Client: What is the starting design, and how does it sit on its target?

Consultant: It is an antibody Fv against an Archangium protein annotated simply as a cytoplasmic protein.

Target: MFRRVRLNRMLGLGVVALAGLLTACGGELPQGGTAELASSAAALEAETARPKAMIVYSPKGKVSDDGFVNLGAPENLGGEVLEGNPQIFARIDYARGPVAAGLFKATKGKIRIHFPFTEHATILEGEVTLTDEAGNTHKYKAGDSYFIRQGQVILWEVKGKEVIKSFFNTVEAP

Starting Fv: VH: EVQLVESGGGLVQPGGSLRLSCAASGLPLSVFVLRWVRQAPGKGLEWVSLIEVDGTTYYADSVKGRFIISRHNSKNILYLQMNSLRAEDTAVYFCARQFLNYHAPVWGQGTAVTVSA VL: DIQLTQSPSFLSASVGDRVTITCRASQGVSNTLAWYQQKPGRAPKLLIYAASFLKSGVPSRFSGSGSGTVFTLTISSLQPEDFATYYCQQLYSNRKTFGQGTKLEIK

Every structure and outcome here is a model's prediction, untested by experiment. Numbering is sequential along each chain; binder residues carry VH or VL, and all others belong to the target.

In CDR-H3, VH Phe99 lies against Leu71, Leu77 and Ile92, while VH Tyr102 meets Phe117 and Val171 and hydrogen-bonds to Asn169. CDR-H1 covers Val69 and Leu71, and VL Asn31 and VL Phe53 flank Pro116. Each variant is compared with its parent, the best design up to that point.

Client: What does VH E52R/D54S/T56D do?

Consultant: It is predicted to impair binding. None of these CDR-H2 residues has a steady contact in the parent, and the variant cannot be placed reliably. The loop loses net negative charge near Arg96, which may be unfavorable.

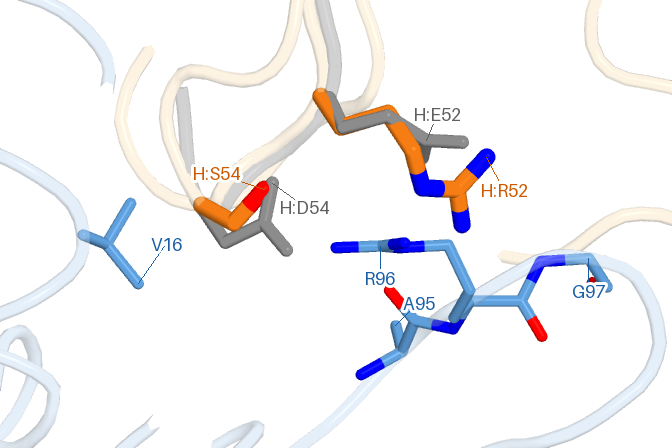
VH E52R/D54S laid onto the parent's pose near Ala95, Arg96 and Gly97, with old side chains gray, new ones orange and target residues blue. Here and below, any dashes link polar atoms that lie close in one sampled model; the text goes by what most predictions agree on, which may be fewer bonds.

Client: And VL N31Q/F53Y/Y92I?

Consultant: Computed binding goes down. VL Gln31 trades a hydrogen bond to the Pro116 backbone for one to Gln150, VL Tyr53 adds bonds to His114 and the Phe115 backbone, and VL Ile92 settles against Gly97. The binder shifts, and these apparent gains leave the decline unexplained.

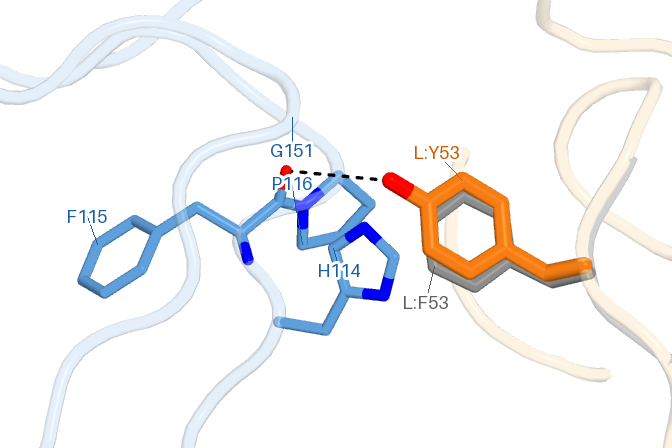
VL F53Y near His114, Phe115 and Pro116, with the parent laid onto the new pose.

Client: How about VH E52D/H103F with VL Y49W?

Consultant: Predicted affinity is about unchanged, so the parent stays. VH Phe103 adds Phe117 to the existing Leu77 contact, and the framework residue VL Trp49 covers Gly78 and Pro116, where tyrosine only grazed Gly78. VH Asp52 remains unengaged. More aromatic packing brings no net benefit here.

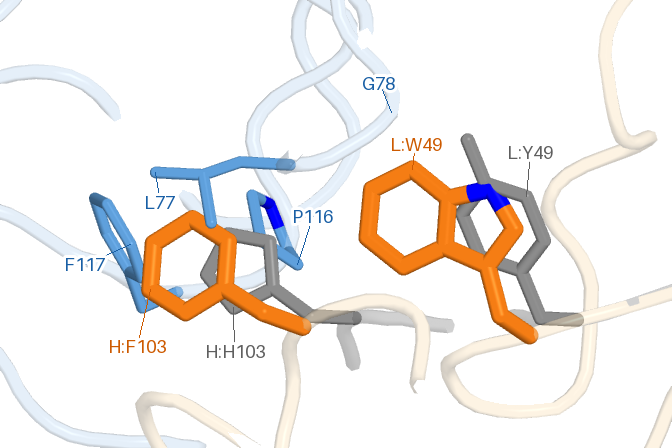
VH H103F and VL Y49W beside Leu77, Gly78, Pro116 and Phe117.

Client: What happens with VH Y102S?

Consultant: Predicted affinity increases, and this becomes the parent. The tyrosine's contacts give way to a serine that rests on Pro116 and hydrogen-bonds to its backbone. The binder shifts, bringing VH Leu100 and VH His103 onto Phe117, and VH Phe99 onto Ala90. A smaller side chain probably lets its neighbors seat better.

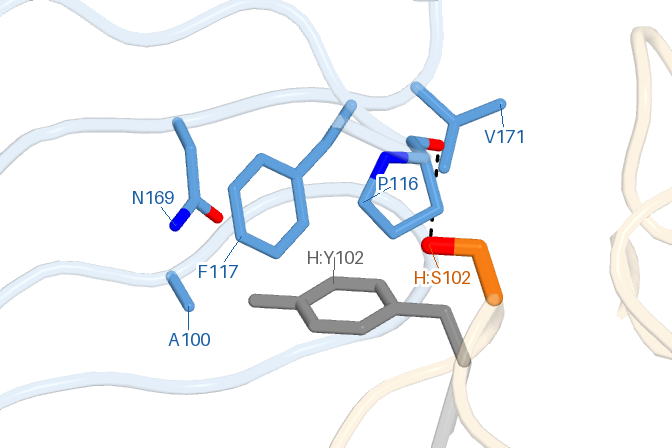
VH Y102S among Pro116, Phe117, Asn169 and Val171.

Client: What about VH G55R/H103N with VL N31T?

Consultant: The combination is predicted to be helpful and is carried forward. VL Thr31 hydrogen-bonds to Gln150 in place of the Pro116 backbone. VH Asn103 only brushes Leu77 and Phe117, where histidine packed, and VH Arg55 has no steady partner. In the adjusted pose, VH Leu27 reaches Asn76. No single edit can be credited.

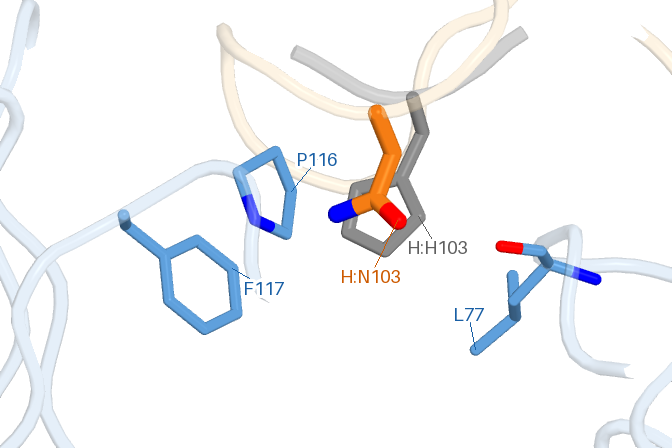
VH H103N beside Leu77, Pro116 and Phe117.

Client: And VH F32Y/V53T/N103G?

Consultant: This set is predicted to be harmful. VH Tyr32 and VH Thr53 loosen contacts with Leu71 and Ala95, respectively, perhaps because hydroxyls suit those nonpolar partners poorly. VH Gly103 loses its light contacts, and the CDR-H3 interactions with Ala90, Phe117 and the Pro116 backbone disappear.

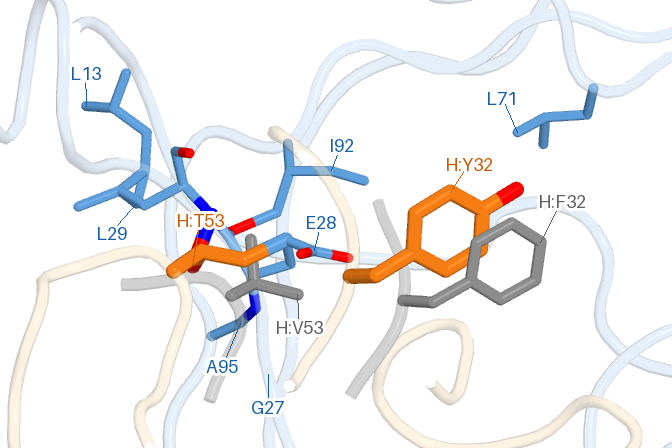
VH V53T/F32Y with Leu71, Ile92 and Ala95.

Client: How does VH V53I/R55G/N101R fare?

Consultant: Predicted affinity decreases. VH Ile53 leaves Ala95 and hardly reaches Ile92. VH Arg101 keeps the hydrogen bond to the Gly97 backbone and adds packing on Gly97 and Val171, but VH Thr56 loses a bond to Arg96 that the parent has. The larger side chains may displace CDR-H2.

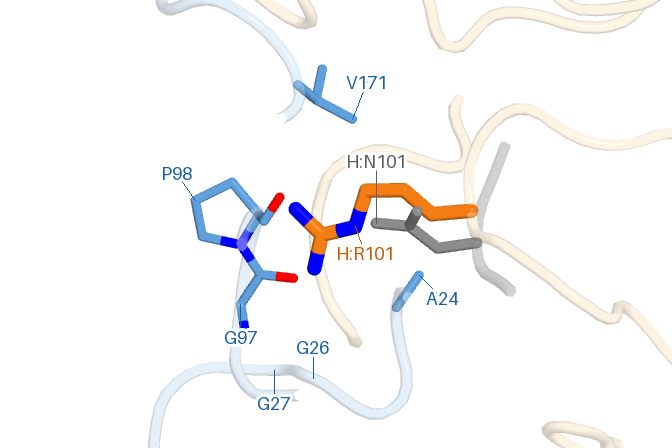
VH N101R near Gly97, Pro98 and Val171, with the parent laid onto the new pose.

Client: What about VH R55G alone?

Consultant: It is predicted to be harmless, and the parent is kept. Neither residue holds the target, although VH Leu100 slips off Phe117. The arginine therefore seems incidental to the earlier gain, and its removal to the last decline.

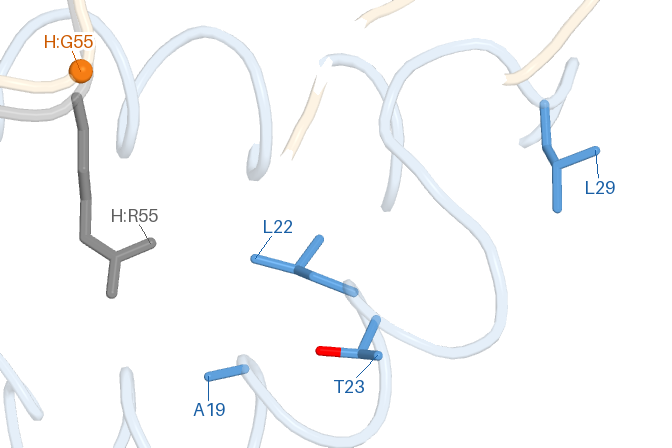
VH R55G with Ala19, Leu22, Thr23 and Leu29.

Client: And the reversion VH S102Y?

Consultant: Computed binding goes down. Tyrosine regains Phe117, Val171 and Asn169, but the serine's backbone bond is lost, VH Leu100 leaves Phe117, and VL Tyr92 leaves Val171. The ring apparently gains its contacts at its neighbors' expense.

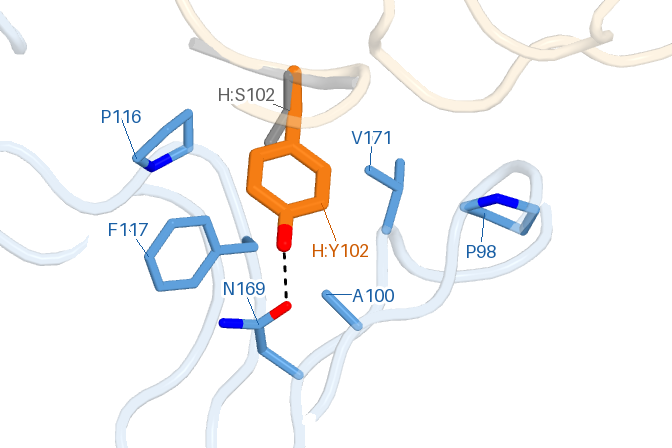
VH S102Y among Pro116, Phe117, Asn169 and Val171.

Client: What comes of VH P28A/F99V with VL S30A?

Consultant: They are predicted to impair binding severely, and no dependable pose emerges. In the parent, VH Pro28 covers Val69, VH Phe99 spans its hydrophobic patch, and VL Ser30 hydrogen-bonds to Gln150 and the Glu172 backbone. Valine offers less reach and alanine no hydroxyl, but the edits' shares cannot be separated.

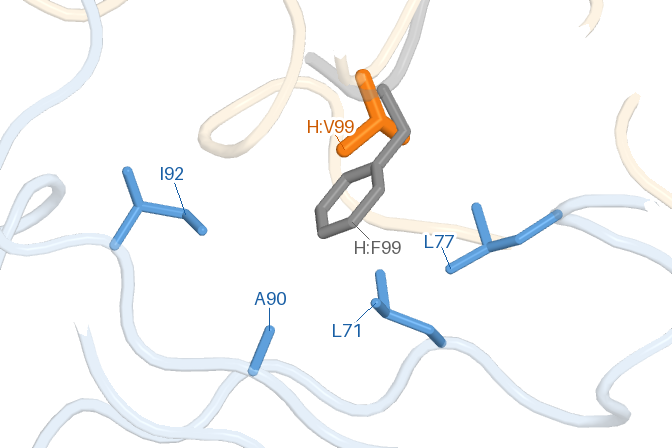
VH F99V laid onto the parent's pose among Leu71, Leu77, Ala90 and Ile92.

Client: And VH V31Y/S102F with VL T31S?

Consultant: Predicted affinity decreases sharply. VH Tyr31 keeps Val69 but loses Ile92, and VH Leu27 leaves Asn76. VH Phe102 packs much as tyrosine did, forfeiting the bond to the Pro116 backbone, while VL Ser31 retains Gln150. The added bulk is a plausible cause.

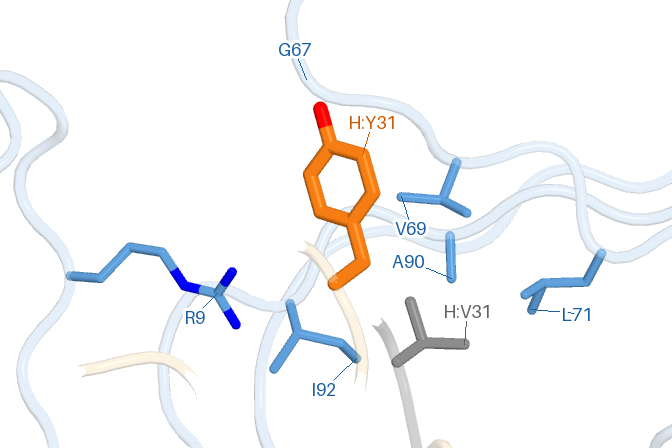
VH V31Y near Val69, Leu71 and Ile92.

Client: What does VH F99L do?

Consultant: Computed binding goes down steeply. Leucine retains Leu77 and Ile92 but misses Leu71 and Ala90, and a new salt bridge from VH Glu52 to Arg96 does not compensate. This patch seems to need a broad ring rather than just any hydrophobic group.

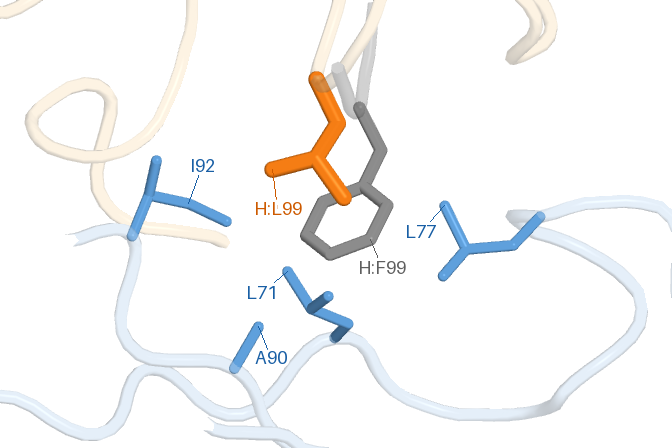
VH F99L among Leu71, Leu77, Ala90 and Ile92.

Client: And VH P28Q?

Consultant: Computed binding holds roughly level, so the parent stands. Glutamine lies on Val69 as proline did, suggesting some tolerance here. VL Tyr49 gains a hydrogen bond to the Gly78 backbone, while VH Leu27 loses Asn76.

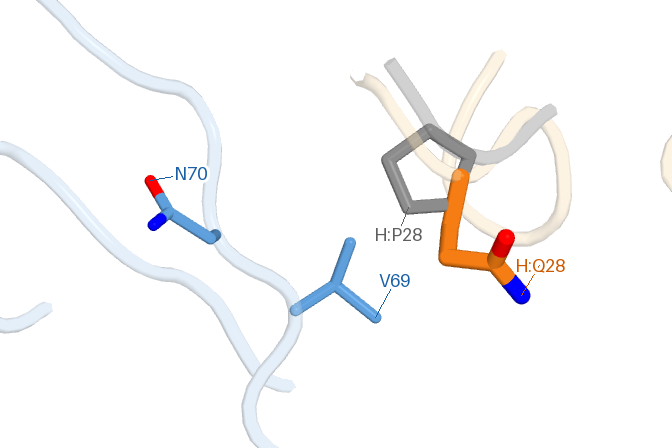
VH P28Q beside Val69 and Asn70.

Client: What about VH Q98S with VL V29I/R95P?

Consultant: This variant is predicted to improve binding and becomes the parent. VL Ile29 skims Pro174 as valine did, and the other edited positions make no steady contact, so the effect is probably indirect, through loop shape. VH Asn101 moves its backbone hydrogen bond from Gly97 to Pro98 and gains Phe117. VH Leu100 exchanges Phe117 for Ile92, and VH Phe99 leaves Ala90.

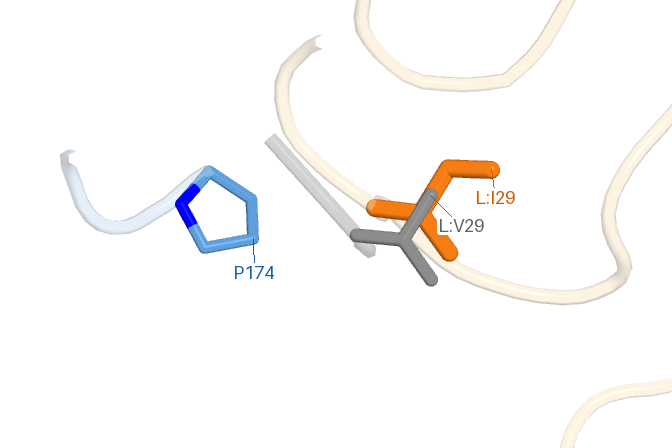
VL V29I beside Pro174.

Client: And VH P28M/N101F with VL S30R?

Consultant: These edits are predicted to be very harmful, leaving the pose uncertain. Phenylalanine cannot make the side-chain hydrogen bonds available to VH Asn101, which binds Asn169 and the Pro98 backbone. Arginine may be too long to replace VL Ser30 at Gln150 and Glu172. The part played by VH Met28, near Val69, is unknown.

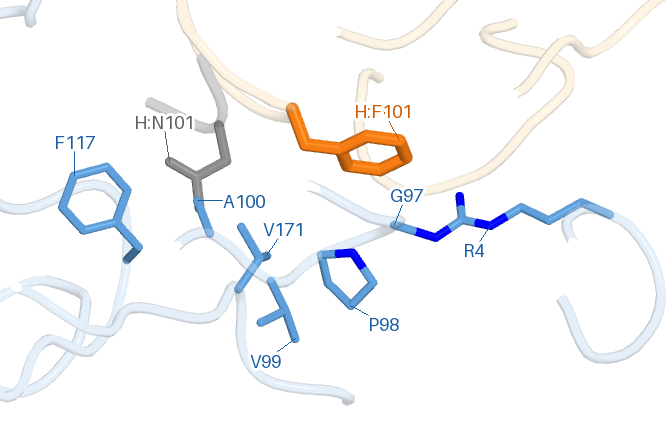
VH N101F near Gly97, Pro98, Phe117 and Val171.

Client: What does VH Y58R do?

Consultant: Predicted affinity decreases greatly. The tyrosine only grazes Arg96, and arginine finds no steady partner. The binder shifts, separating VL Ser30 from Gln150, VL Ala50 from Pro116 and VL Phe53 from Phe115. Repulsion from Arg96 is possible, but the small local contact hardly explains such a loss.

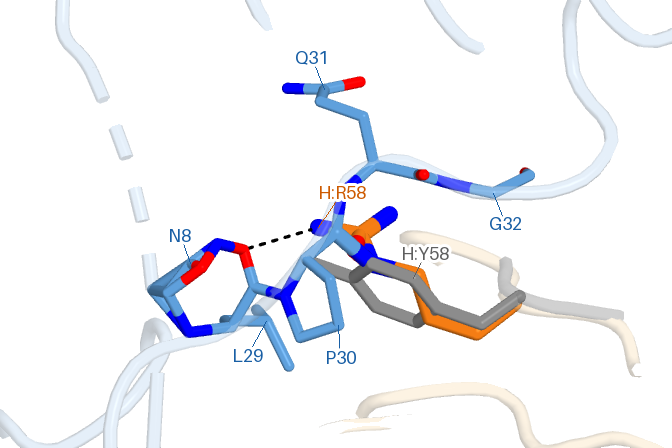
VH Y58R with Leu29, Pro30 and Gln31, the parent laid onto the new pose.

Client: Which design comes out best overall?

Consultant: The one carrying VH G55R/Q98S/Y102S/H103N and VL V29I/N31T/R95P. Its predicted binding is far better than the starting design's, and its interface is modelled with confidence.

Final Fv: VH: EVQLVESGGGLVQPGGSLRLSCAASGLPLSVFVLRWVRQAPGKGLEWVSLIEVDRTTYYADSVKGRFIISRHNSKNILYLQMNSLRAEDTAVYFCARSFLNSNAPVWGQGTAVTVSA VL: DIQLTQSPSFLSASVGDRVTITCRASQGISTTLAWYQQKPGRAPKLLIYAASFLKSGVPSRFSGSGSGTVFTLTISSLQPEDFATYYCQQLYSNPKTFGQGTKLEIK

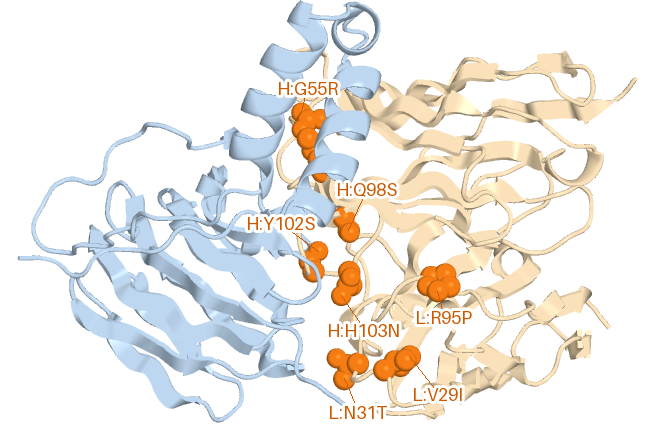
The final complex, with the target pale blue, the binder pale orange and side chains that differ from the start as orange spheres.

Client: What does this target want from a binder?

Consultant: The predictions favor a hydrophobic center: an aromatic VH Phe99 on Leu71 and Leu77, with aliphatic VH Val31 and VH Leu100 covering Val69, Ile92 and Ala100. Nearby, VL Phe53 lies across His114 to Pro116.

Around these, they favor compact polar side chains: VH Asn101 for Asn169 and the Pro98 backbone, VL Ser30 and VL Thr31 for Gln150, and VH Glu52, VH Asp54 and VH Thr56 around Arg96, where the aspartate forms a salt bridge. VH position 102 does best small, even though its serine has no steady contact in the final model.

They argue against shrinking VH Phe99, placing a ring at VH position 102 or replacing VH Tyr58 with arginine. Less certainly, since those edits came in groups, they also disfavor enlarging VH Val31, VH Asn101 or VL Ser30, and removing negative charge near Arg96.